# Shaping a minibinder against a ubiquitin related modifier

The starting design is a three-helix, 64-residue minibinder set against a ubiquitin related modifier 1 family protein from Ruminiclostridium papyrosolvens. Every structure and binding effect described here is computed, not measured.

Target sequence: MVNVEVSKAICDIGTRQIENSNITISEMLNLLSQESEVFRRNVFTEENEISSHILIFVNSSDYRAKGGADYVLNDNDDIKILALLGGG

Starting binder: QTESERIILDQFDWIVETTNITKREFLEIILKALKRLLKEVKSPSEKADIKRNIKFVESLLAEQ

Binder helix 1 lies along the target's sheet, where Q11 and W14 make hydrogen bonds. Helix 2 covers target L55, F57 and L84 and reaches the target loop at S52 and H53. Helix 3 meets the target's tail at L85. Throughout, residues belong to the binder unless marked as the target's.

## The helices across the sheet and tail

Problem, round 1: Does Q11→L + I29→W + L34→W give a tighter or looser binder than the start?

Solution: Much looser, by prediction, so the start stays. Q11 hydrogen-bonds to target S7 and the target A83 backbone, while I29 and L34 touch target F57 and L85. The variant cannot be placed reliably, so lost hydrogen bonds and crowding by the tryptophans are only possible causes.

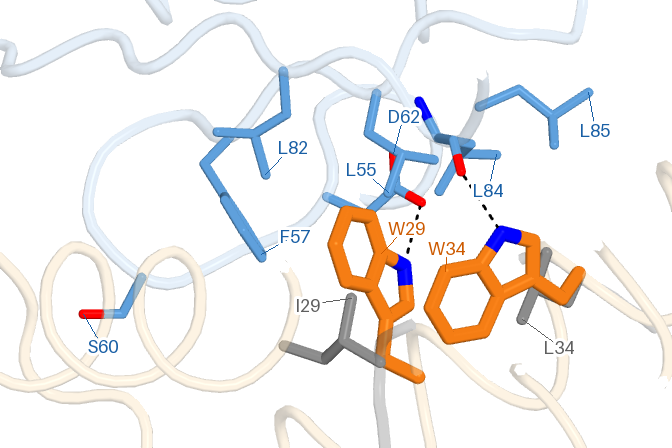
I29→W and L34→W near target L55, F57, L84 and L85, with old side chains gray, new ones orange and target residues blue. Throughout, dashed lines are the polar contacts of just the one model drawn; the text counts only contacts that most of the models share.

Problem, round 2: Does binding survive E3→R + I30→F intact?

Solution: Yes, and predicted binding improves greatly, so both edits are kept. Position 3 only grazes the target's tail either way. I30 touches target L55 and L84, whereas F30 concentrates on the latter; I50 gains target L85, and N53 bonds to the target L84 backbone. The larger ring may seat the tail better, though neither edit is tested alone.

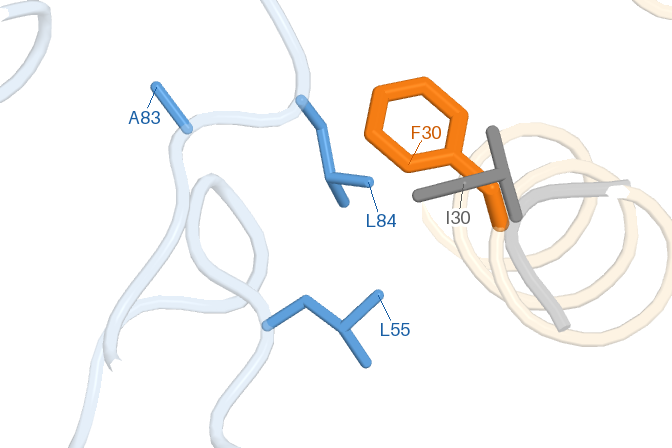
I30→F beside target L55, A83 and L84.

Problem, round 3: Does I15→W + F30→V retain less affinity than the best design so far?

Solution: Yes, it is predicted to retain less, and is dropped. W15 adds target E5 to that position's contacts, but V30 loses hold of target L84. The binder shifts, and W14 no longer rests against target E5 and S7. Moving bulk between helices may unsettle the fit.

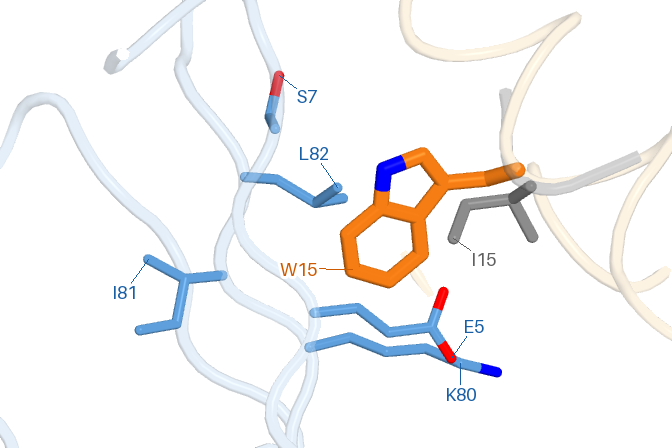
I15→W near target E5, K80 and L82, with the old binder overlaid on the new pose.

Problem, round 4: With E40→V + I50→V, does the binder become less sticky toward the target?

Solution: No, it is modelled as stickier, and both edits carry forward. V40 gives up a hydrogen bond to target S52, while V50 keeps contact with target L85. E46 now settles against target H53 and L85, suggesting that the smaller side chains let helix 3 fit more closely.

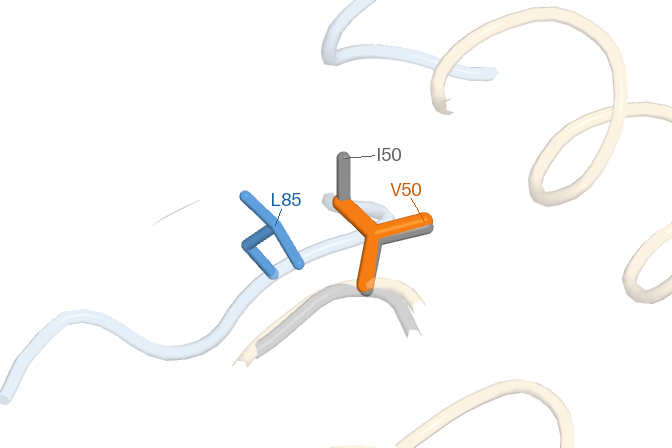
I50→V beside target L85.

## Helix 1 on the strands

Problem, round 5: Is W14→G + T19→E likely to harm binding?

Solution: Yes, predicted binding weakens, and the pair is discarded. W14 spans target E5, S7, K80 and L82, a surface glycine cannot cover. E19 loses threonine's contact with target K80 despite the opposite charges. Glycine may also loosen the helix.

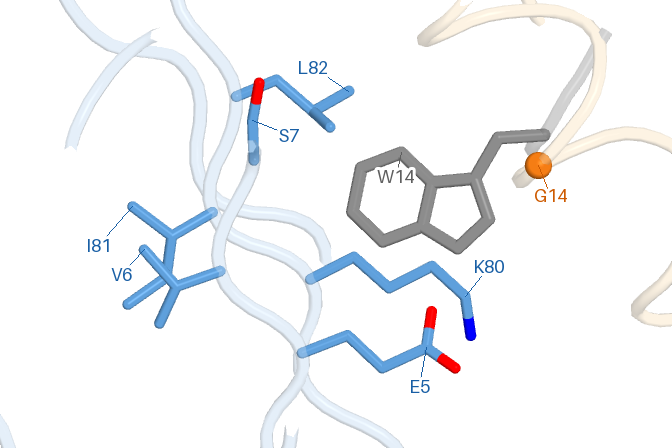
W14→G against target E5, S7, K80 and L82.

Problem, round 6: Would Q11→W + N20→M + L34→M make a stronger or weaker binder?

Solution: A far weaker one is predicted, so nothing is kept. The methionines roughly preserve the old contacts. W11 lies against target L82, A83 and L84 but lacks glutamine's hydrogen bonds, and E46 loses its bond to target H53. Added nonpolar surface seems a poor substitute for those polar links.

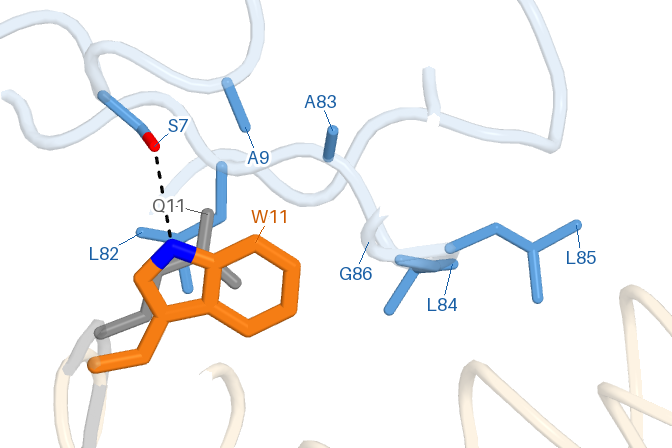
Q11→W near target S7, L82, A83 and L84.

## Helix 2 and its neighbours

Problem, round 7: Is T18→I + L37→Q + E46→Y tighter or looser than the best design so far?

Solution: Much looser in the prediction, and it is set aside. I18 gains target K80. Q37 hydrogen-bonds to target S52 and H53 but gives up leucine's contact with target L85. Y46 also leaves that residue and loses the bond to target H53. Uncovering the tail's leucine may outweigh the new bonds.

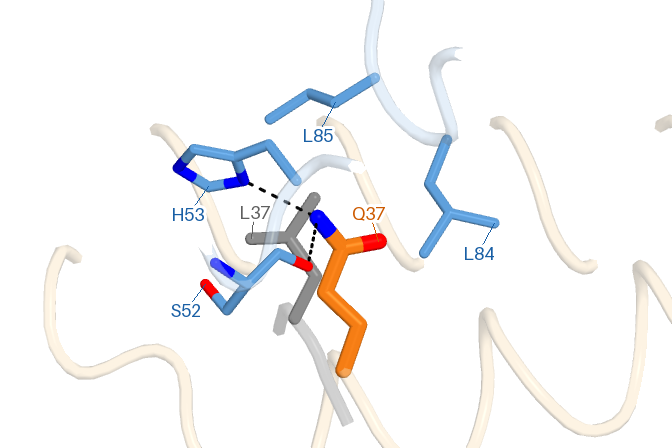
L37→Q among target S52, H53, L84 and L85.

Problem, round 8: Does binding come through F26→I + I29→F intact?

Solution: Yes, computed binding is about the same, and the edits are not adopted. Both positions still touch target F57, although position 26 loses target L82 and position 29 loses target L55 and D62. F30 gains target A83. This patch seems to tolerate some rearrangement of hydrophobic bulk.

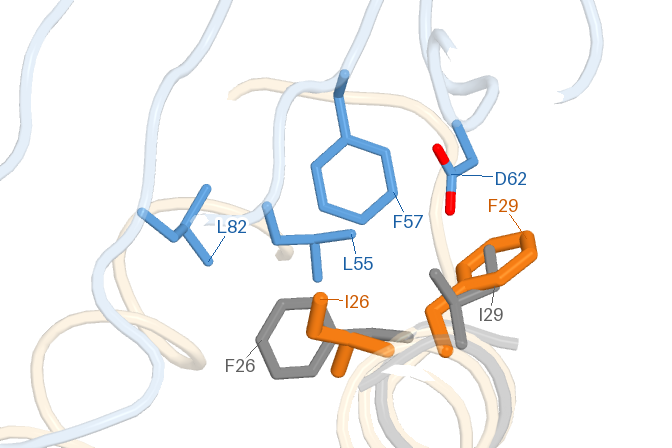
F26→I and I29→F near target L55, F57, D62 and L82.

Problem, round 9: Does Q11→R + D49→K retain less affinity?

Solution: Yes, far less by prediction, so it is dropped. K49 gains target L85. R11 keeps the bond to the target A83 backbone but loses target S7 and L82, and L34 comes away from target L84. Arginine may be too long for the site glutamine fits.

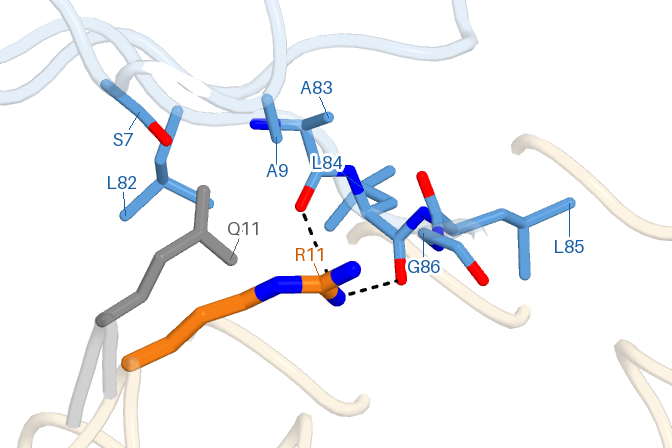
Q11→R near target S7, L82 and A83.

Problem, round 10: Does F26→Y + F30→K + V50→I make the binder less sticky?

Solution: Yes, it is modelled as much less sticky and is not kept. Y26 loses target L82, while I50 still meets target L85. K30 trades the ring's packing against target L84 for backbone hydrogen bonds to target A83 and L84. Burying a charge among leucines plausibly costs more than those bonds return.

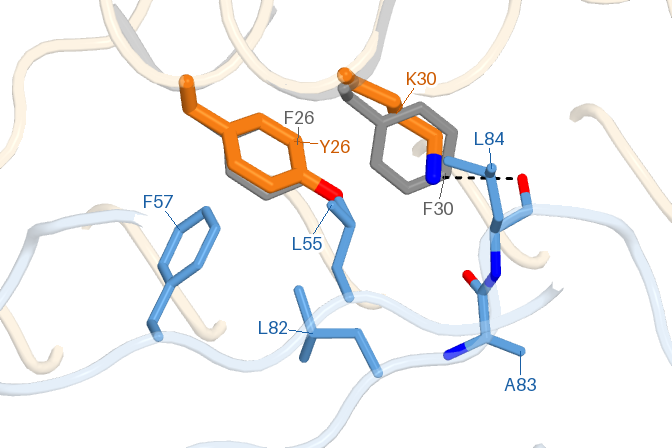
F30→K and F26→Y near target F57, L82, A83 and L84.

Problem, round 11: Is I15→Q + I21→F + L37→R likely to be harmful?

Solution: Yes, a large loss is predicted, and the edits are discarded. Q15 exchanges target L82 for target F57, and F21 keeps the same partners. R37 adds a bond to target S52, but E46 loses target H53. The contacts single out no cause, though two hydrophobic interface positions become polar.

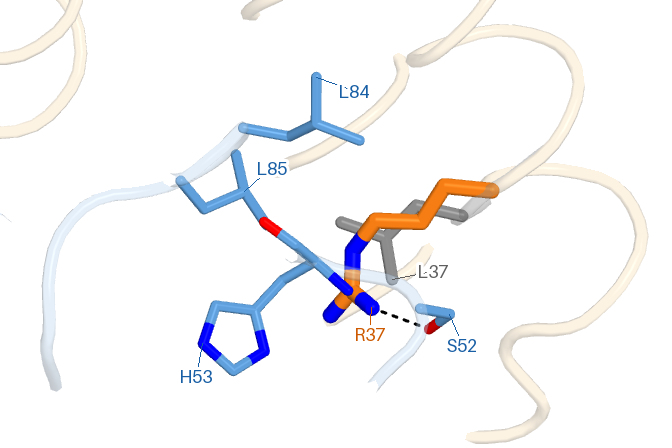
L37→R among target S52, H53, L84 and L85.

Problem, round 12: Would you call A33→H + L37→P a stronger or weaker binder?

Solution: Far weaker, as computed, so neither edit stays. H33 reaches further than alanine and bonds to target D62. P37 keeps only target H53, abandoning target S52, L84 and L85. Proline also lacks the backbone hydrogen that a helix uses for bonding, and may distort helix 2.

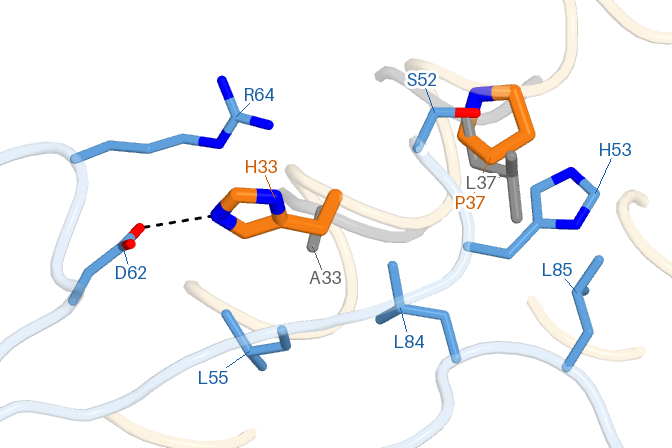
A33→H and L37→P near target H53, D62, L84 and L85.

## Helix 1 and the adjoining loop

Problem, round 13: Does I7→V + I21→V + E25→Q bind more tightly or more loosely than the best design so far?

Solution: More tightly, by prediction, and all three edits carry forward. V7 still touches target G86, and V21 still touches target F57 and S60. Position 25 loses its negative charge but has no lasting target contact either way. The contacts do not explain the gain.

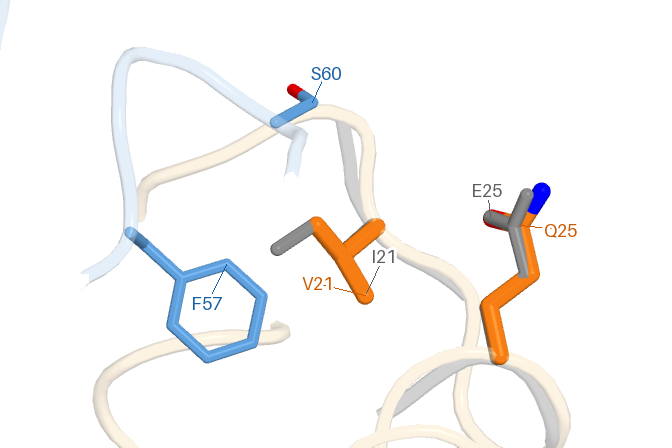
I21→V and E25→Q, with target F57 and S60.

Problem, round 14: Does binding survive T18→S + N20→G + A62→K intact?

Solution: No, predicted binding weakens, and the set is dropped. Position 18 only brushes target K80, and position 62 stays off the interface. G20 loses the hydrogen bond from N20's backbone to target S60, perhaps because glycine makes the loop more flexible.

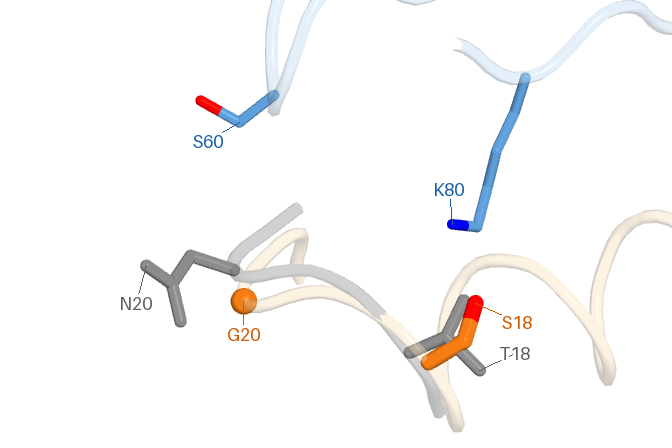
T18→S and N20→G near target S60 and K80.

Problem, round 15: Does E17→G + K55→R retain less affinity?

Solution: No, computed affinity is about the same, and the best design so far stands. Neither position engages the target before or after, which probably explains why glycine is tolerated here.

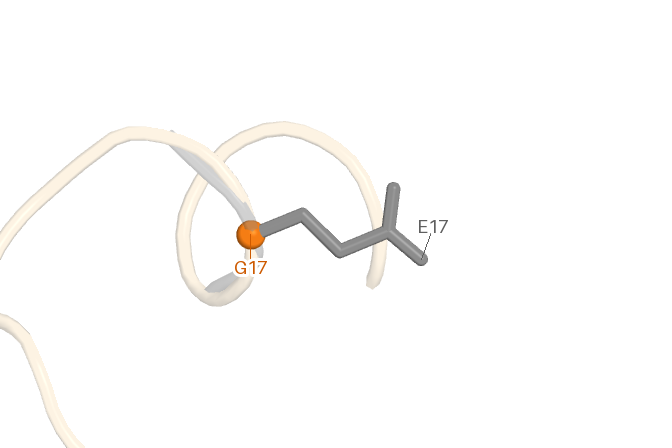
E17→G, with no target residue near enough to draw.

Problem, round 16: With E5→Q + F12→M + T18→S, is the binder less sticky?

Solution: No, it is modelled as about equally sticky, and is not adopted. Binder positions 5 and 12 remain off the interface, and S18, like threonine, just skims target K80. This tolerance of T18→S points to N20→G as the likelier cause in round 14.

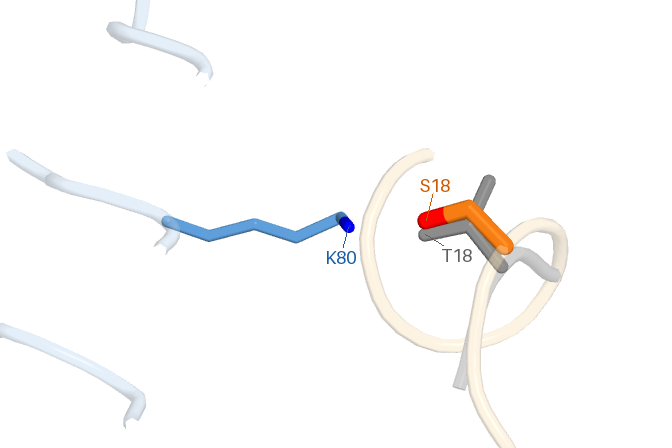
T18→S beside target K80.

Problem, round 17: Is Q11→L + L34→V likely to harm binding?

Solution: Yes, predicted binding falls sharply, so the pair is discarded. L11 still touches target L82 but cannot hydrogen-bond to target S7 or A83. The shorter V34 scarcely reaches target L84, and N53 loses its bond to that residue's backbone. Either edit could contribute.

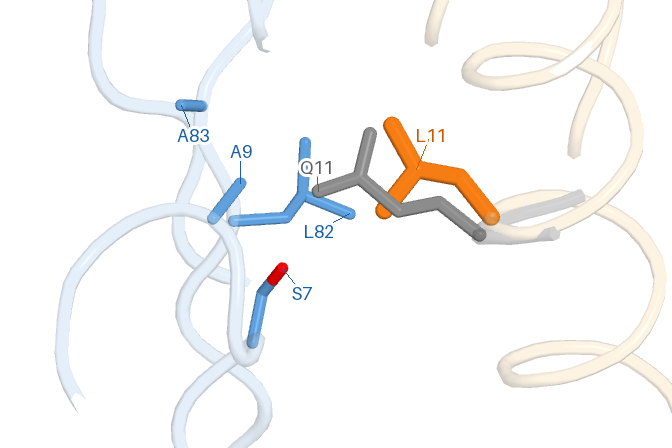
Q11→L near target S7, A9, L82 and A83.

## The whole interface

The best design overall comes from round 13 and carries E3→R + I7→V + I21→V + E25→Q + I30→F + E40→V + I50→V. It is predicted to bind far better than the start, with a confidently modelled interface.

Final binder: QTRSERVILDQFDWIVETTNVTKRQFLEIFLKALKRLLKVVKSPSEKADVKRNIKFVESLLAEQ

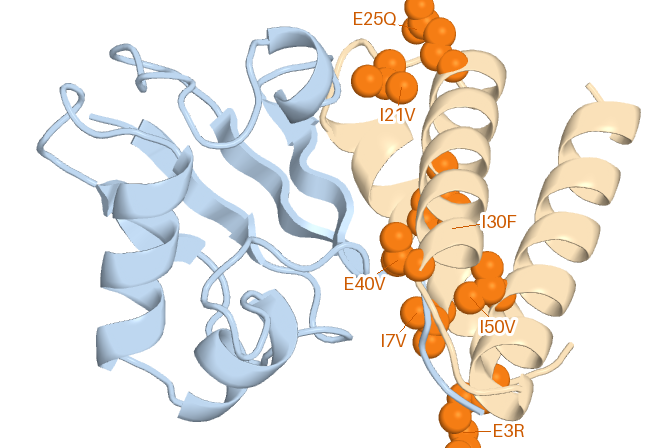
The final complex, with the target pale blue, the binder pale orange and side chains that differ from the start as orange spheres.

The predictions favor hydrophobic cover for target L84 and L85: an aromatic ring at binder position 30, leucines at 34 and 37, and a compact valine at 50. On the sheet they favor the broad W14 beside aliphatic I15, with nonpolar residues at 21, 26 and 29 around target F57. Because edits come in groups, these preferences are inferences.

The favored polar contacts are specific. Q11 bridges target S7 and the target A83 backbone, and every variant replacing it fares far worse. E46 bonds to target H53, N53 to the target L84 backbone, and the N20 backbone to target S60.

The predictions argue against polar or charged residues at 30 and 37, shrinking 14 or 30, proline in helix 2, and glycine at 20. Extra hydrogen bonds do not appear to repay the loss of hydrophobic cover over the target's tail.